# Editing a nanobody against the UPF0250 protein DIT38_04850

How does a binder cover a surface that is both greasy and charged? On DIT38_04850, a UPF0250 protein from Burkholderiales, methionine, valine and leucine share a set of strands with lysine and arginine, and a helix nearby adds an aspartate and a tyrosine. Burying nonpolar groups is generally favorable, while burying a charge without a partner is costly.

The target sequence, possibly one domain of the protein: MPIPEPQESLIEFPCEFPIKVMGLRREGFAQEMVTALAELVPDIAAEKIEMRVSKQATYISLTIYVQTHSKAHLDQIYLCLTGHPWVKVVL

The starting binder, a 118-residue nanobody: QVQLVESGGGLVQAGGSLRLSCAASRSTFPLDTMGWYRQAPGKQRELVADIEYLGDTNYADSVKGRFTIARDNAKNTAYLQMNSLKPEDTAVYYCNADLRRRGGQNLWGQGTQVTVSS

The predicted pose of the binder on its target:
Amino acid sequence: MPIPEPQESLIEFPCEFPIKVMGLRREGFAQEMVTALAELVPDIAAEKIEMRVSKQATYISLTIYVQTHSKAHLDQIYLCLTGHPWVKVVL
Amino acid sequence: QVQLVESGGGLVQAGGSLRLSCAASRSTFPLDTMGWYRQAPGKQRELVADIEYLGDTNYADSVKGRFTIARDNAKNTAYLQMNSLKPEDTAVYYCNADLRRRGGQNLWGQGTQVTVSS
Repeated sequence: MPIPEPQESLIEFPCEFPIKVMGLRREGFAQEMVTALAELVPDIAAEKIEMRVSKQATYISLTIYVQTHSKAHLDQIYLCLTGHPWVKVVL
Repeated sequence: QVQLVESGGGLVQAGGSLRLSCAASRSTFPLDTMGWYRQAPGKQRELVADIEYLGDTNYADSVKGRFTIARDNAKNTAYLQMNSLKPEDTAVYYCNADLRRRGGQNLWGQGTQVTVSS
């Protein structure tokens, strides 16, 4: 087998997990994502957010380092972000 | 099992063109950066080009202006258009993709040979 198949559960919880979320460039994108996550991941500090704008300045990409305590918790975070109208993709 | 399937390599005369494709089989998750590396005999594997999910590209200086990378996110597929090929482009070309979700995984294709004759 050339590469072991990670089944999703190679993640040991609790852990800080870097979630990358992208959307159209707009003022307040980072704050909106933090607000959307507030009940799942309260008190996300500013230093836990890395922001990058695409070369043509059309999109914003955030990497948010979220504290996760279980697979179910991480799944809820992904669902919350993917369902947000400002979000184009969560990686 | 997500696998990268490469196609489009072969033998071509200098000045010619080839188009490489790299598709992710049966992936239900989006891939982040996709790209190609190449390795000629006796040399280190080097980045040729990559493309981020939303379209930002990077190219090696040696291929800038001759190669163009693109992606189709609906198909989880990347394409490398190689024009004005030179004998020094001869190498095995490997597709690479970043599968970040649920622990992350850096995927590699098995490689496709590109040979440019003078």

Numbering runs sequentially along each chain, without an antibody scheme. Every structure and outcome here comes from computer prediction, with nothing measured in the lab. Each round tests an edit to the binder against the working design, the best so far.

1. Could changing asparagine 58 to aspartate weaken the interaction? Unlikely: predicted binding stays about the same. In the binder's CDR2 loop, Asn58 only grazes the target's Lys55, and Asp58 finds no lasting partner. The added negative charge seems to buy nothing, so the starting sequence remains the working design.

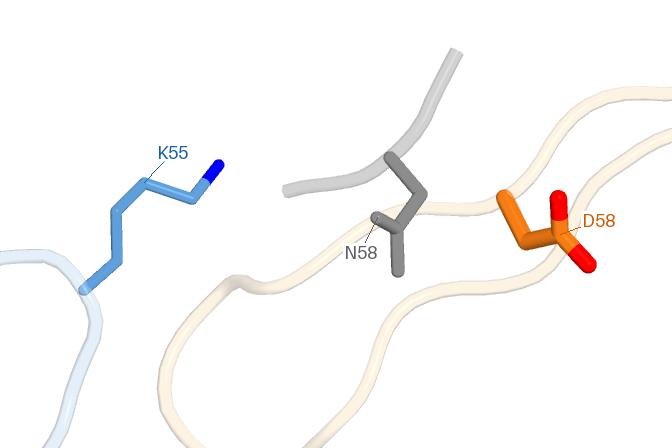
Asparagine 58 to aspartate near Lys55, with the old side chain in gray, the new one in orange and target residues in blue. Throughout, dashed lines are the polar contacts of just the one model drawn; the discussion ignores those that don't recur across predictions.

2. Is the tyrosine 53 to lysine version a better binder than the working design? No, it is predicted to be far poorer. Tyr53, in CDR2, rests on the target's Met22, Val89 and Leu91, a nonpolar patch on the strands. With lysine, the binder has no reliable placement, probably because a flexible, charged chain replaces a broad ring poorly.

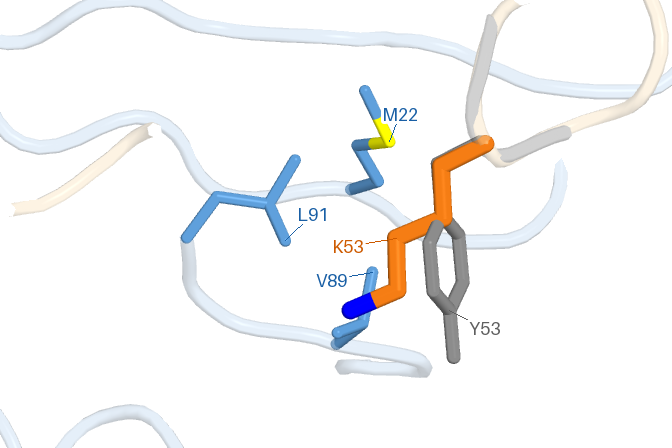
Tyrosine 53 to lysine, laid onto the earlier design's pose, with the target's Met22, Val89 and Leu91.

3. What is aspartate 56 to glutamine likely to do to binding? Probably very little. The binder's Asp56 forms a salt bridge with the target's Arg52, lies against Ser54 and Lys55, and hydrogen bonds to the Lys55 backbone. Gln56 merely brushes Arg52, and the binder shifts. Those CDR2 contacts appear dispensable, but with no gain the edit is set aside.

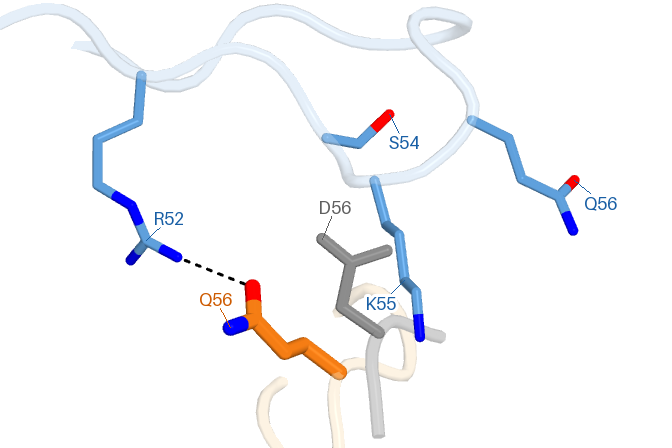
Aspartate 56 to glutamine, with the target's Arg52, Ser54, Lys55 and Gln56.

4. Where does the tyrosine 53 to glutamate variant stand relative to the working design? Far behind in the prediction, with no convincing bound arrangement. Both charges have now fared badly in place of the ring, which suggests that the target's Met22, Val89 and Leu91 favor uncharged cover.

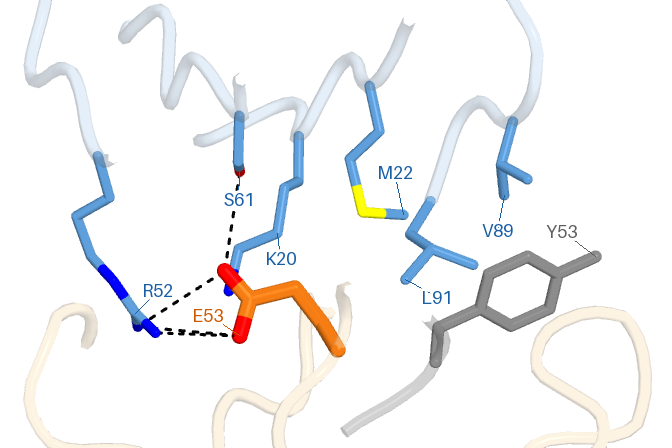
Tyrosine 53 to glutamate, with target residues including Met22, Val89 and Leu91.

5. Could arginine 100 to phenylalanine weaken the interaction? Yes, it likely does. Arg100, in CDR3, lies against the target's Lys20 and Leu91. Phe100 keeps both and adds Pro18 and Thr63, but the binder moves. Its Phe29, Asp50 and Glu52 gain contacts, while Pro30 leaves the target's Val89, Asp32 leaves Leu91, and Asp56 loses its salt bridge. The ring's extra packing may not repay that disturbance.

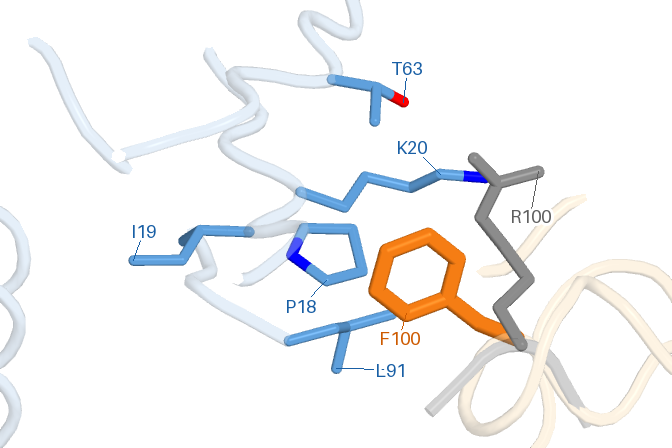
Arginine 100 to phenylalanine, with the old binder laid onto the new pose and the target's Pro18, Ile19, Lys20, Thr63 and Leu91.

6. Does leucine 54 to proline make a better binder? No, the prediction is much poorer. The binder's Leu54 nestles against the target's Met22 and Tyr59, whereas the proline variant cannot be placed with confidence. Proline has less reach and restricts the backbone, so it may both uncover this surface and distort CDR2.

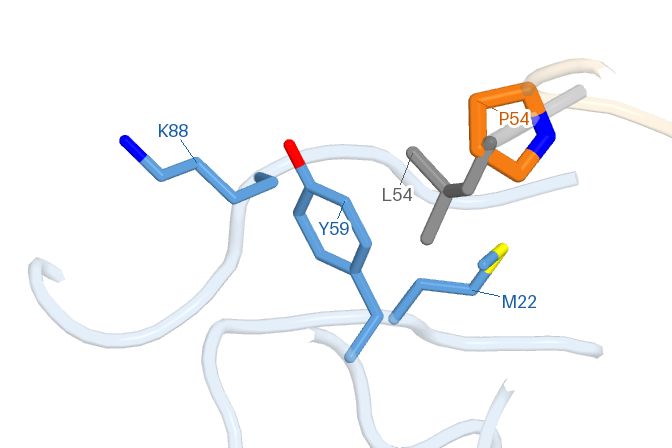
Leucine 54 to proline, with the target's Met22, Tyr59 and Lys88.

7. What should we expect from arginine 101 to valine? A large drop in predicted binding. Arg101 extends from CDR3 to Tyr78 on the target's helix, and with valine no dependable complex emerges. A short, branched side chain may be unable to span that gap.

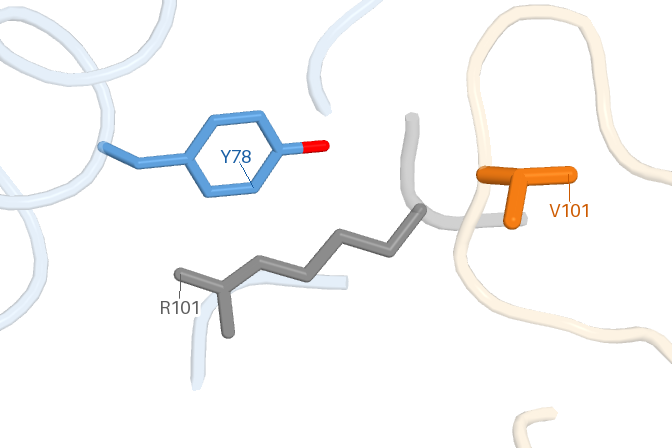
Arginine 101 to valine, laid onto the earlier design's pose, with the target's Tyr78.

8. Where does arginine 101 to methionine leave the binder? Behind the working design in predicted binding. Met101 still reaches the target's Tyr78, but the binder shifts and its Arg100 loses touch with the target's Lys20. Length seems to preserve part of arginine's role, though the charged tip probably matters too.

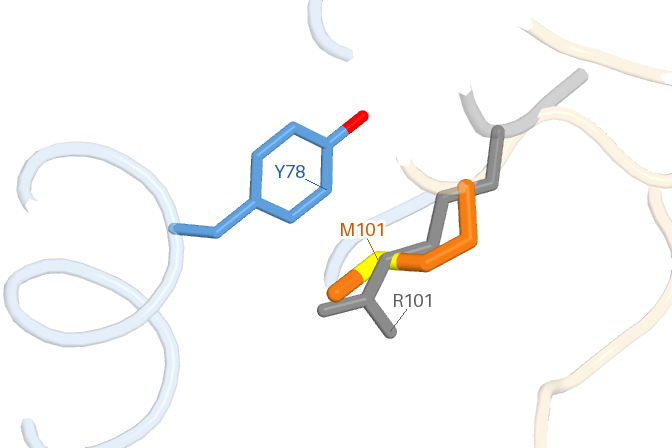
Arginine 101 to methionine, with the target's Tyr78.

9. Might aspartate 32 to tyrosine weaken the interaction? Yes, and by a wide predicted margin. Asp32, in CDR1, pairs with the charge of the target's Lys20 and touches Leu91. The tyrosine variant settles into no trustworthy position. The edit removes a charge and adds bulk, and either could be responsible.

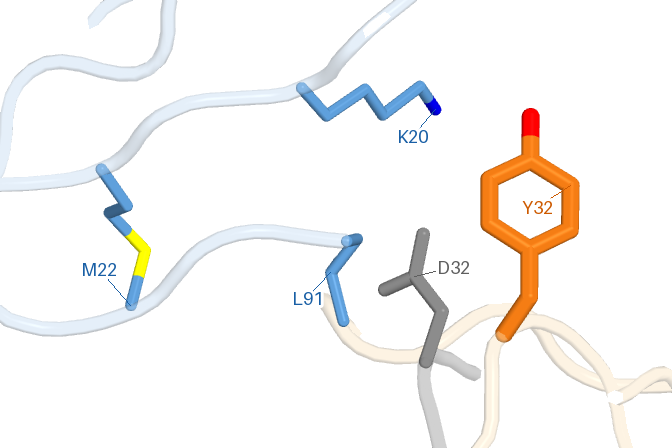
Aspartate 32 to tyrosine, with the target's Lys20, Met22 and Leu91.

10. Is the binder better with arginine 101 changed to glutamine? No, it is modelled as poorer. Where arginine rests on the target's Tyr78, Gln101 holds no steady contact, and the binder moves. A polar but neutral tip is apparently no substitute, so the starting sequence is still the working design.

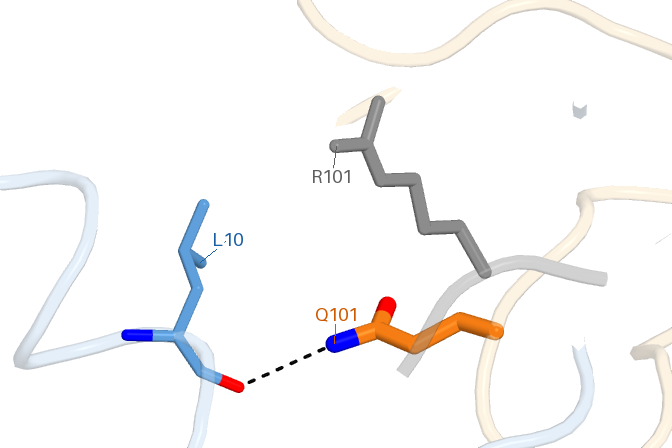
Arginine 101 to glutamine, with the old binder laid onto the new pose and the target's Leu10.

11. What is arginine 102 to valine likely to do to binding? Likely enhance it. Arg102, in CDR3, forms a salt bridge with the target's Asp75 but also sits close to the positive Lys71. Val102 instead leans on the target's Gln7. As the binder shifts, its Val2 also meets Gln7, and its Arg101 takes over the bridge to Asp75. The edit plausibly removes a repulsion while keeping a charge pair, and this variant becomes the working design.

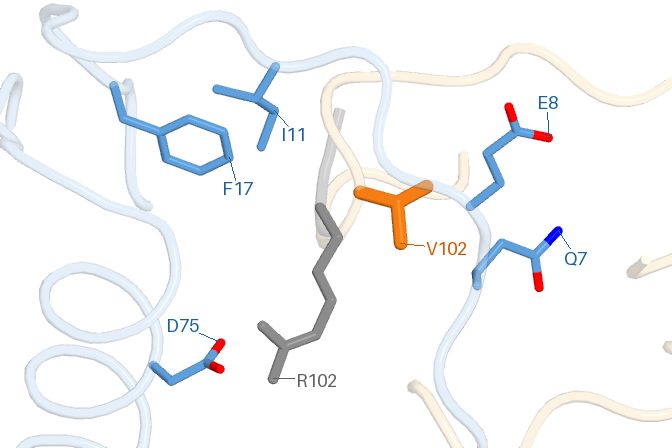
Arginine 102 to valine, with the target's Gln7, Glu8, Ile11, Phe17 and Asp75.

12. How does glutamate 52 to tyrosine compare with the new working design? It falls far behind in the prediction. The binder's Glu52, in CDR2, forms a salt bridge with the target's Arg52, and with tyrosine the placement becomes uncertain. As at position 32, trading a paired acid for a bulky ring may cost both attraction and fit.

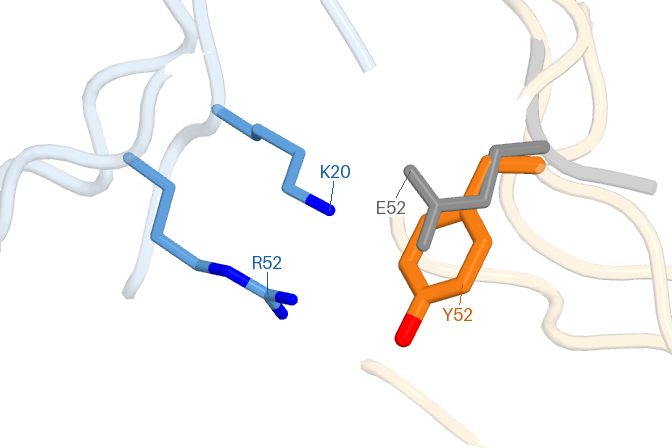
Glutamate 52 to tyrosine, with the target's Lys20 and Arg52.

13. Could tyrosine 53 to asparagine weaken the interaction? Yes, that is the prediction. In the working design, Tyr53 covers the target's Val89 and Leu91, but Asn53 reaches only Val89. The binder's Leu54 picks up Val89 as well, while its Val2 loses the target's Gln7. A small polar group seems to cover too little of the patch.

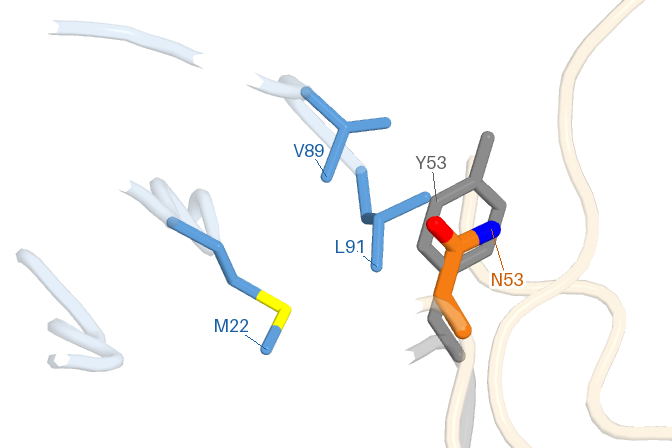
Tyrosine 53 to asparagine, with the target's Met22, Val89 and Leu91.

14. Does arginine 101 to serine give a better binder? No, a far poorer one is predicted. Arg101 now engages both Asp75 and Tyr78 on the target, whereas Ser101 barely reaches Phe17. The binder's Val2 and Asp56 also lose contacts. At this position, short valine and serine cost more than longer methionine and glutamine, suggesting that reach matters alongside charge.

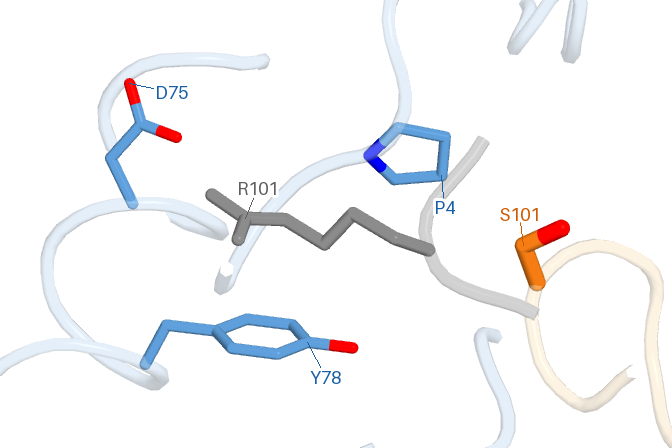
Arginine 101 to serine, with the target's Pro4, Asp75 and Tyr78.

15. What is tyrosine 53 to histidine likely to do? Likely diminish binding sharply. Tyrosine lies across the target's Val89 and Leu91, but histidine yields no credible binding position. Its smaller, more polar ring may suit that patch poorly, though the contacts do not explain why asparagine costs less.

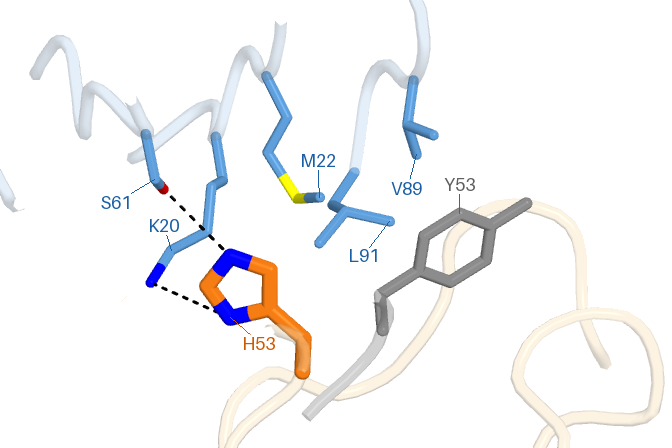
Tyrosine 53 to histidine, with target residues including Met22, Val89 and Leu91.

16. Where does the threonine 28 to valine variant stand? Behind the working design, as modelled. Neither side chain at this CDR1 position keeps a steady hold on the target. The binder's Val2 loses the target's Gln7, but the contacts offer no clear link between that loss and the edit.

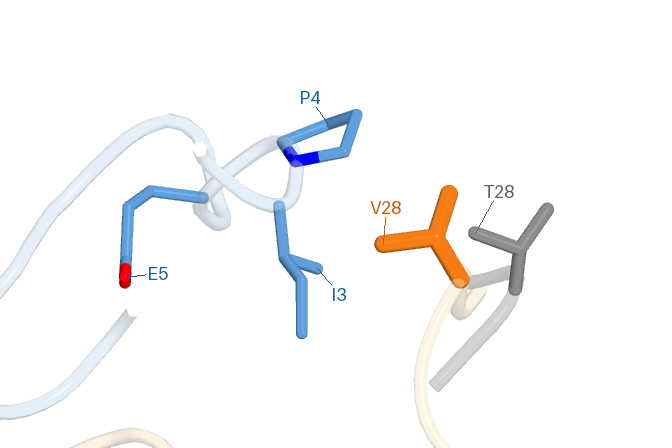
Threonine 28 to valine, with the target's Ile3, Pro4 and Glu5.

17. Could leucine 54 to phenylalanine weaken the interaction? Unlikely: it is predicted to strengthen it. Phe54 keeps leucine's contacts with the target's Met22 and Tyr59 and extends to Lys88 and Val89. The binder's Pro30 loses the target's Leu91, and its Asp56 loses Ser54 and the bridge to Arg52. Broader nonpolar cover seems to outweigh those losses, and the edit is kept.

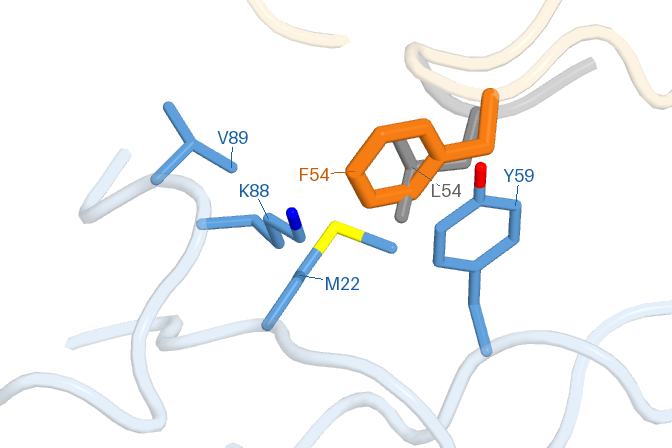
Leucine 54 to phenylalanine, with the target's Met22, Tyr59, Lys88 and Val89.

The best design overall carries arginine 102 to valine and leucine 54 to phenylalanine. It is predicted to bind far better than the start, with a confidently modelled interface.

Its sequence: QVQLVESGGGLVQAGGSLRLSCAASRSTFPLDTMGWYRQAPGKQRELVADIEYFGDTNYADSVKGRFTIARDNAKNTAYLQMNSLKPEDTAVYYCNADLRRVGGQNLWGQGTQVTVSS

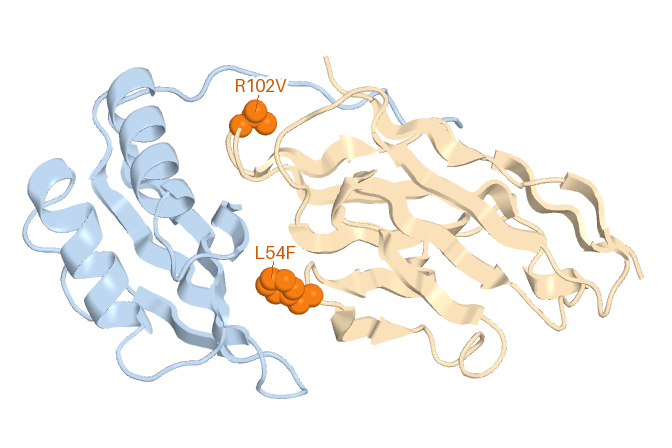
The final complex, with the target in pale blue, the binder in pale orange and the side chains that differ from the start as orange spheres.

What does this target want from a binder? The predictions favor large aromatic side chains over its nonpolar strand surface: Tyr53 on the target's Val89 and Leu91, and Phe54 across Met22, Tyr59, Lys88 and Val89. Beside these rings, they favor acids facing the target's positive charges, with Asp32 paired to Lys20 and Glu52 to Arg52.

In CDR3, they favor Arg100, which lies along the target's Lys20 and Leu91 and hydrogen bonds to the Pro18 backbone, and Arg101, which reaches Asp75 and Tyr78. Position 102 does better with neutral valine, even though it has no steady contact in the final model. The binder's Pro30 touches the target's Val89, and its Asp56 and Thr57 hydrogen bond to Lys55, though positions 56 and 58 each tolerate the swap tried.

The predictions argue against charged or smaller polar residues at binder position 53, proline at 54, tyrosine at 32 or 52, phenylalanine at 100, valine at 28, shorter neutral side chains at 101, and a positive charge at 102 beside the target's Lys71.